Designing a minibinder against a SinR family protein

A leucine sits amid a patch of helices and loops on this SinR family protein from the Parcubacteria group, with a tyrosine one turn away and charged side chains on either flank. That patch was the site for an 87-residue helical minibinder.

Target sequence: MTHLISYSLHRPGQEYSRLYKAIESISGTYWHHTTSAWLVETPLSAKQVYDLISPYALDANDEIVVFRLQGDWYGKINESDGLNWLHKRKFL

Starting binder: DSSRRKSIEALEILANMVQYLKERIEDFDDEEDIKEFIKSIIKAFMRVNGKDSKELEKLIEKLEDGSIEEILDELLKIIRRALREQA

Predicted structure:
Amino acid sequence: MTHLISYSLHRPGQEYSRLYKAIESISGTYWHHTTSAWLVETPLSAKQVYDLISPYALDANDEIVVFRLQGDWYGKINESDGLNWLHKRKFL
Amino acid sequence: DSSRRKSIEALEILANMVQYLKERIEDFDDEEDIKEFIKSIIKAFMRVNGKDSKELEKLIEKLEDGSIEEILDELLKIIRRALREQA
Repeated sequence: MTHLISYSLHRPGQEYSRLYKAIESISGTYWHHTTSAWLVETPLSAKQVYDLISPYALDANDEIVVFRLQGDWYGKINESDGLNWLHKRKFL
Repeated sequence: DSSRRKSIEALEILANMVQYLKERIEDFDDEEDIKEFIKSIIKAFMRVNGKDSKELEKLIEKLEDGSIEEILDELLKIIRRALREQA
């Protein structure tokens, strides 16, 4: 299963190293080619993904939402590895 | 130093993930999903800790037919021991 993690963080980005490590640790493979969005492959539910990463959203105004992705995607990614990673996914 | 601090952070996160699983094992519908996620934690631990061990190899073998609760307990001990060694 592939999940989109989308966030809005209200502190300097360097303060969120634990959030980033938590996202990276959910799966052996992840996608992070936009500023505020990650894709992770995991058998976890969206709630379980959220529960594992949300402790590291340090600011009361920080926002995190997690979607399980199914179906189609389209877009422009400047980095070829990021585009290739997306093409290898099955969004079932 | 910076590398050691990053390793400590990563190990703390992995310990928290194992603890989350221990507390919510009943929330998983499919036992194979929890096993797959446990494998992800072990792989992440190997990347951070950099050590092969018979202990981890035995743990991976136990995933096939062992108690999930026992496996999580053992994994948490391994991670916490690595934390103490880095501190």

All structures and outcomes here were computed, so they are forecasts of binding rather than measurements. The binder's first helix lay along the target from S17 to Y56, while the following loop and second helix covered the target's I26, P43 and L44. Each design made substitutions in the running best, initially the starting binder, and was compared with it.

1. E12L+R47Y replaced the binder's E12, which formed a salt bridge with target R18, and its R47, which grazed target S27 and G28. Predicted affinity decreased sharply, and the binder could no longer be placed reliably. Leucine cannot pair with arginine's charge, a plausible cost, though the tyrosine may also have contributed.

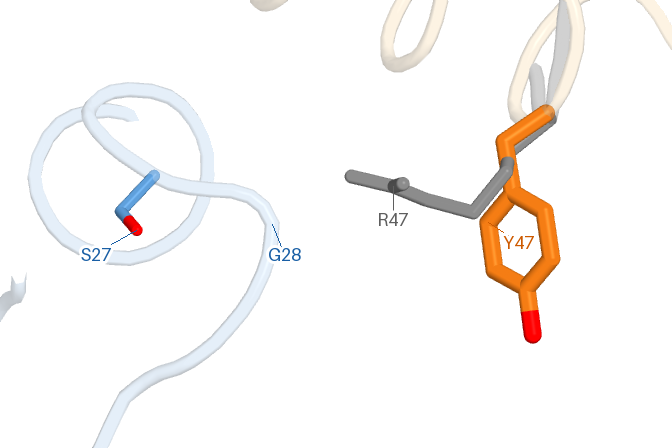
R47Y overlaid on the earlier pose near S27 and G28, with the old side chain gray, the new one orange and target residues blue. In every panel, a dashed line is a polar contact in that particular model; only those that persist from model to model count as bonds in the text.

2. N16F+E57S exchanged an asparagine that hydrogen-bonded to target Y56 and a third-helix glutamate with no steady target contact. The design ranked about level and was not kept. The new F16 rested against target L52 and P55, while S57 stayed out of the interface. Nonpolar contact may have roughly repaid the lost hydrogen bond.

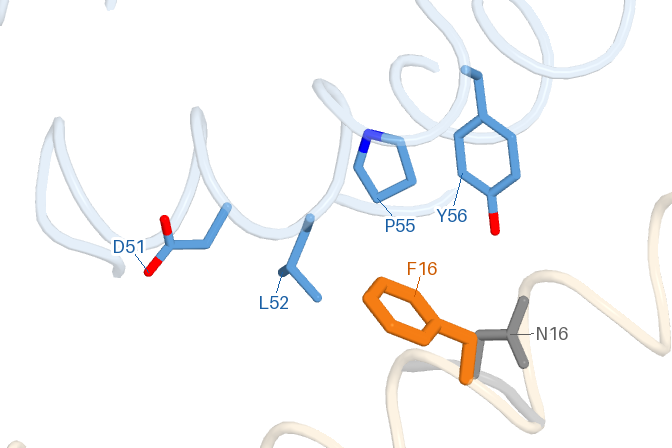
N16F beside target D51, L52, P55 and Y56.

3. E9Q+L14R+F28S altered binder E9, which hydrogen-bonded to target S17 and lay against R18 and K21; L14, which brushed target S25; and F28, a loop residue covering target L44 and Q48. The result was expected to be a much weaker binder, with no dependable pose. Losing an acid near basic residues, adding an arginine and removing an aromatic ring could each have hurt.

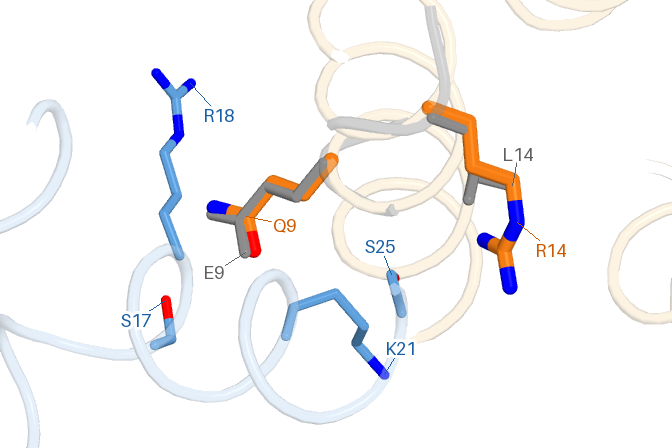
E9Q and L14R with target S17, R18, K21 and S25.

4. E9L+E36K removed two binder glutamates, one beside target S17, R18 and K21, the other against target P43. The pair was predicted to impair binding severely. L9 still touched S17 and R18, but the hydrogen bond and K21 contact were gone; K36 still reached P43. Binder R24 also came close to target K47, a like charge. A more positive binder probably suited these basic residues poorly.

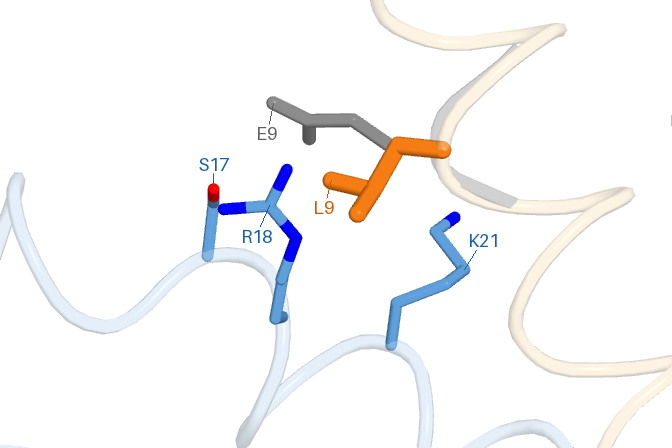
E9L next to target S17, R18 and K21.

5. E9H+M17Q changed the binder's glutamate by target S17 along with its methionine, which nestled against target A22, S25 and L52. This design ranked far lower, and its position on the target was uncertain. Histidine lacks the negative charge that complements target R18 and K21, but its effect could not be separated from the glutamine's.

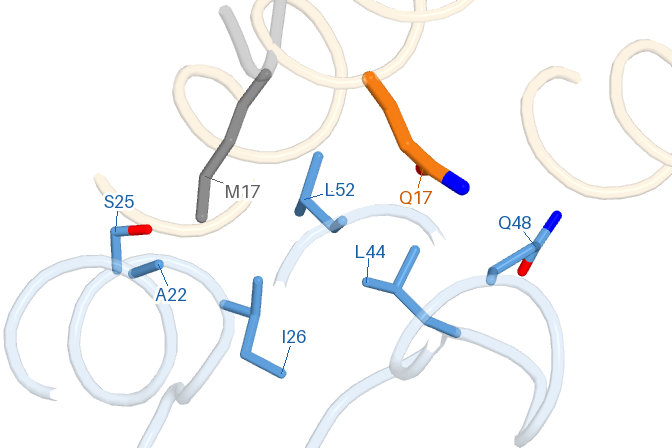
M17Q among target A22, S25, I26, L44, Q48 and L52.

6. K6F+E9T replaced a binder lysine that only skimmed target K21, plus the same S17-bonded glutamate. Predicted affinity decreased. F6 leaned on K21, and T9 kept contact with target R18 and K21 but made no hydrogen bond to S17. The added ring apparently could not make up for a shorter, uncharged residue at position 9.

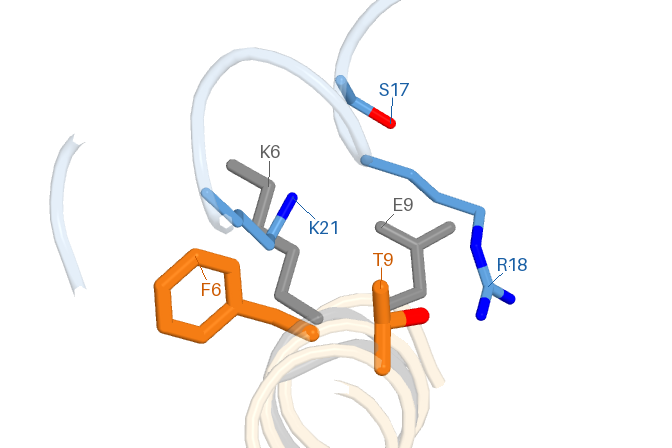
E9T and K6F with target S17, R18 and K21.

7. M17I+Y20I+D27E involved three positions on the binder's first helix. M17 had contacted target A22, S25 and L52; Y20 had lain across target Q48, D51 and L52, hydrogen-bonding to D51; and D27 had grazed Q48. The combination was expected to be a weaker binder. I17 made only glancing contacts, I20 retained just L52, and E27 remained marginal. Isoleucine has neither tyrosine's reach nor its hydroxyl, which may explain part of the decline.

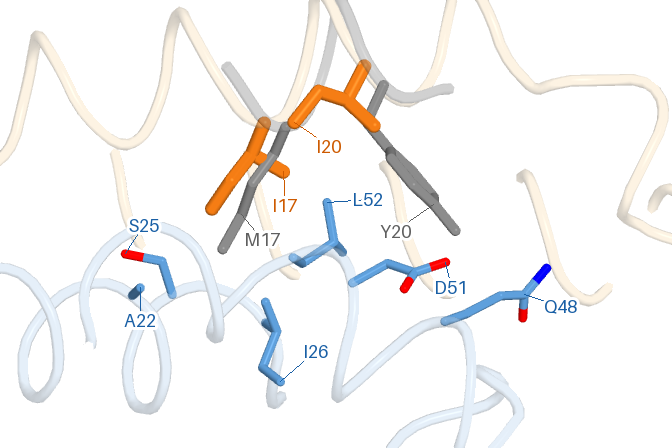
M17I and Y20I facing target A22, S25, I26, Q48, D51 and L52.

8. F37I+S40D moved to the binder's second helix, where F37 sat against target I26, L44 and L52, and S40 lightly touched target I26, S27 and G28. The design ranked lower. I37 met target P43 and L44 but no longer I26 or L52, D40 stayed peripheral, and binder M17 lost target A22. The smaller side chain probably underfilled the hydrophobic patch, and a charge beside it may have added to the cost.

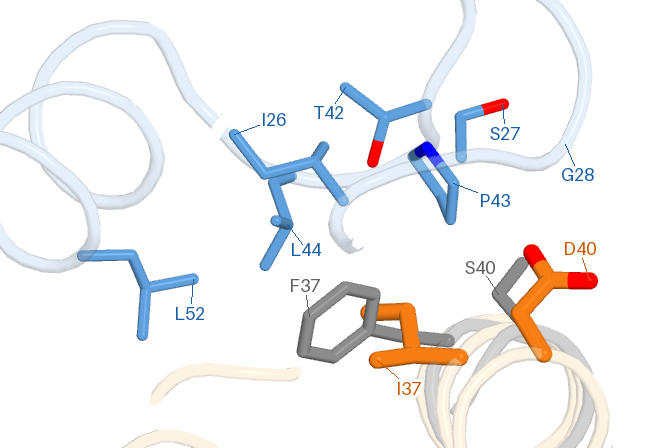
F37I and S40D near target I26, S27, G28, T42, P43, L44 and L52.

9. E9I+Y20A+F37Y replaced the binder's hydrogen-bond partners for target S17 and D51, and added a hydroxyl to the ring facing target I26, L44 and L52. Predicted affinity fell steeply, and no convincing pose emerged. With changes spread across the whole interface, no single substitution could be blamed.

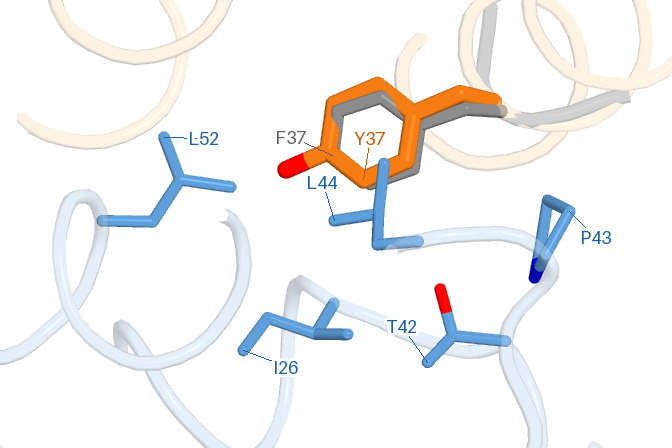
F37Y laid onto the earlier pose, with target I26, T42, P43, L44 and L52.

10. I13F+D27F put phenylalanines in place of binder I13, lodged among target R18, K21, A22 and Y56, and D27, at the fringe by target Q48. This was expected to be a far weaker binder, and its placement was unresolved. The space around position 13 may be too tight for a ring, although the second phenylalanine clouded that reading.

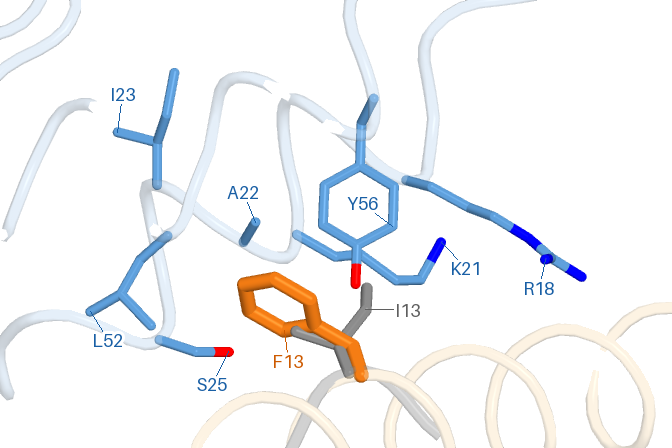
I13F superimposed on the earlier pose amid target R18, K21, A22, I23, S25, L52 and Y56.

11. L14A+N16D+F28L changed the binder's light contact with target S25, its hydrogen bond to target Y56 and its ring over target L44 and Q48. Together they were predicted to impair binding greatly, leaving no trustworthy pose. Smaller residues at 14 and 28 might have loosened the binder's fold or its fit, and D16 might have disfavored the region near target D51.

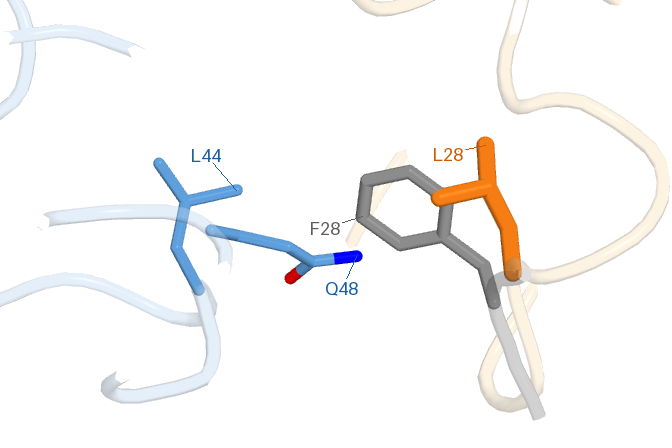
F28L alongside target L44 and Q48.

12. I13V+F37L trimmed two hydrophobic binder residues, the isoleucine by target A22 and Y56 and the phenylalanine by target I26, L44 and L52. The design ranked much lower and could not be positioned with confidence. Both substitutions preserved nonpolar character, suggesting that size and shape mattered at one or both sites.

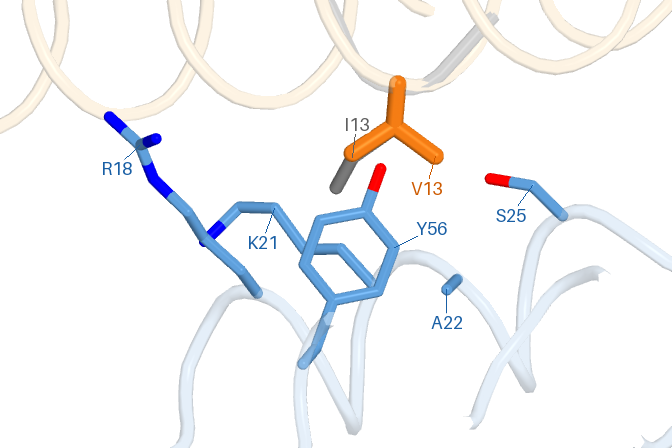
I13V mapped onto the earlier pose, with target R18, K21, A22, S25 and Y56.

13. K6N+M17N+E74K replaced the binder's lysine skimming target K21, its methionine against target A22, S25 and L52, and a fourth-helix glutamate without steady target contact. Predicted affinity increased, and this became the running best. N6 lay against K21 and hydrogen-bonded to it, N17 hydrogen-bonded to S25 while still touching L52, and K74 stayed clear of the target. Removing a positive charge near K21 may have helped, as may a short amide that matched S25, but neither was tested alone.

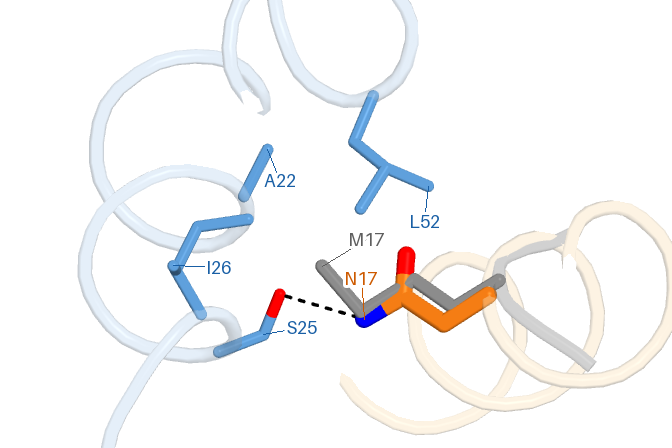
M17N with target A22, S25, I26 and L52.

14. Y20E+R24E swapped the binder's tyrosine spanning target Q48, D51 and L52, and an arginine that now formed a salt bridge with D51 while lying near target K47. The substitutions were predicted to impair binding heavily, and no reliable pose remained. Any attraction to K47 was probably outweighed by putting two acids where D51 had had favorable partners.

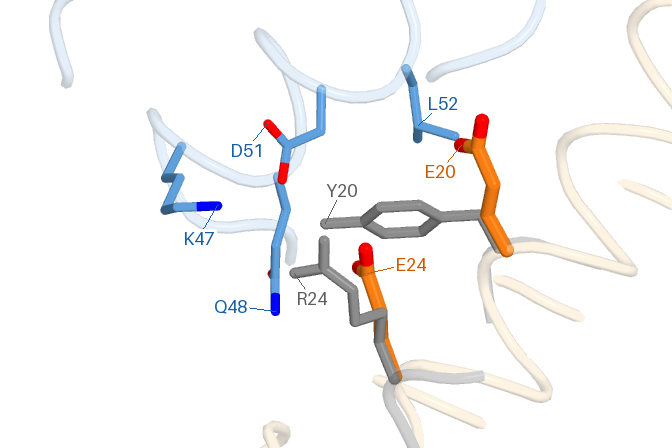
Y20E and R24E overlaid on the earlier pose beside target K47, Q48, D51 and L52.

15. L14N+F37Y added polarity to binder L14, which brushed target S25, and F37, which covered target I26, L44 and L52. A much weaker binder was expected from this pair. N14 still only grazed S25, and Y37 kept L44 alone. Binder A44 gained contact with S25, but binder I13 lost target Y56 and binder N17 lost L52. These scattered changes suggested a shifted fit, perhaps because the hydroxyl was hard to bury.

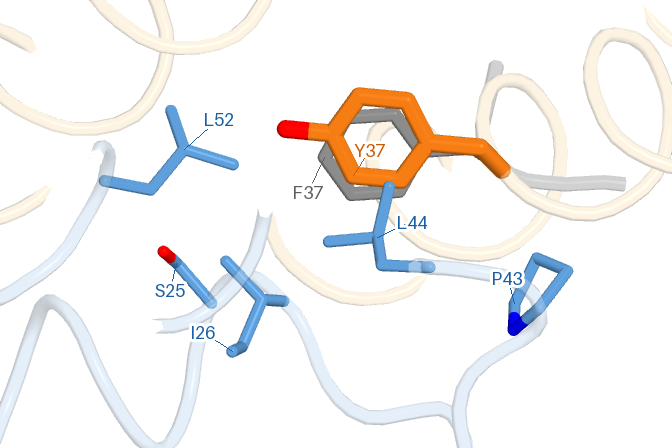
F37Y near target S25, I26, P43, L44 and L52.

16. N16F+S40I replaced the binder's asparagine bonded to target Y56 and a serine just within reach of target S25 and I26. The pair was predicted to improve binding and became the running best. F16 again settled on target L52 and P55, while I40 fitted against target I26, S27, G28 and P43. Since N16F had made little difference in design 2, the isoleucine was the likelier contributor, probably by filling space the serine left open. The backgrounds differed, however, so this was not a clean test.

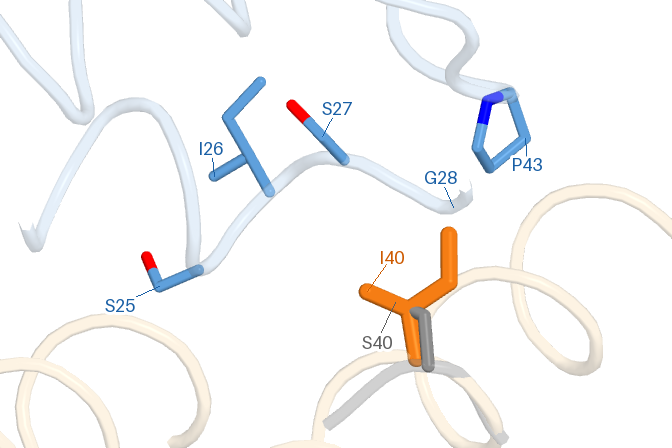
S40I beside target S25, I26, S27, G28 and P43.

17. S2R+A10I+K77R changed binder A10, by now only lightly touching target K21, and two residues with no steady target contact. Predicted affinity was essentially unchanged, and the substitutions were not kept. I10 pressed against K21, while neither new arginine engaged the target. Binder E9 lost its K21 contact and its hydrogen bond to target S17, and binder R24 was close to target K47. The gains and losses may have canceled.

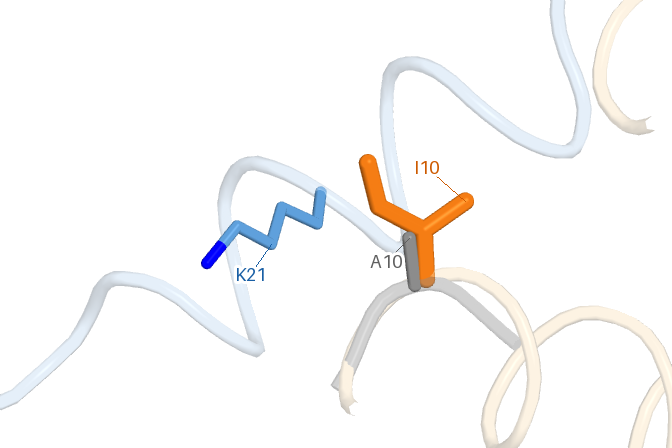
A10I next to target K21.

The best design overall was design 16, carrying K6N+N16F+M17N+S40I+E74K. It was expected to be a far stronger binder than the start, and its interface was predicted with confidence.

Final binder: DSSRRNSIEALEILAFNVQYLKERIEDFDDEEDIKEFIKIIIKAFMRVNGKDSKELEKLIEKLEDGSIEEILDKLLKIIRRALREQA

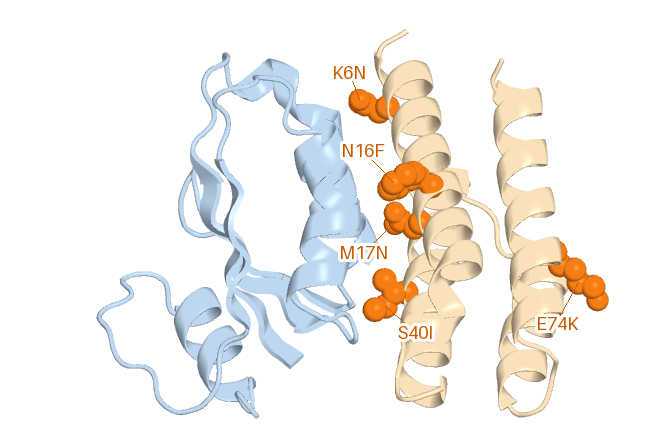
The final complex, with the target pale blue, the binder pale orange and side chains that differ from the start as orange spheres.

What the predictions favored must be read with care, because every design combined substitutions. At the basic end of the site, they favored acids at binder positions 9 and 12. In the final complex both formed salt bridges with target R18, and E9 also paired with K21. Every design replacing E9 ranked lower, although design 17 suggested its hydrogen bond to S17 could be traded away. Short amides at binder positions 6 and 17 suited target K21 and S25.

Across the rest of the site, the predictions favored closely fitted side chains on the binder: isoleucine at 13 by target A22 and Y56, tyrosine at 20 reaching target D51, and phenylalanines at 28 and 37 around target L44. Isoleucine at 40 suited the edge by target I26 and P43, while position 16 accepted either asparagine or phenylalanine. The changes to avoid, on these predictions, were removing the acids facing target R18, placing acids against target D51, making binder L14 smaller or polar, resizing binder I13, and shrinking or adding a hydroxyl to binder F37.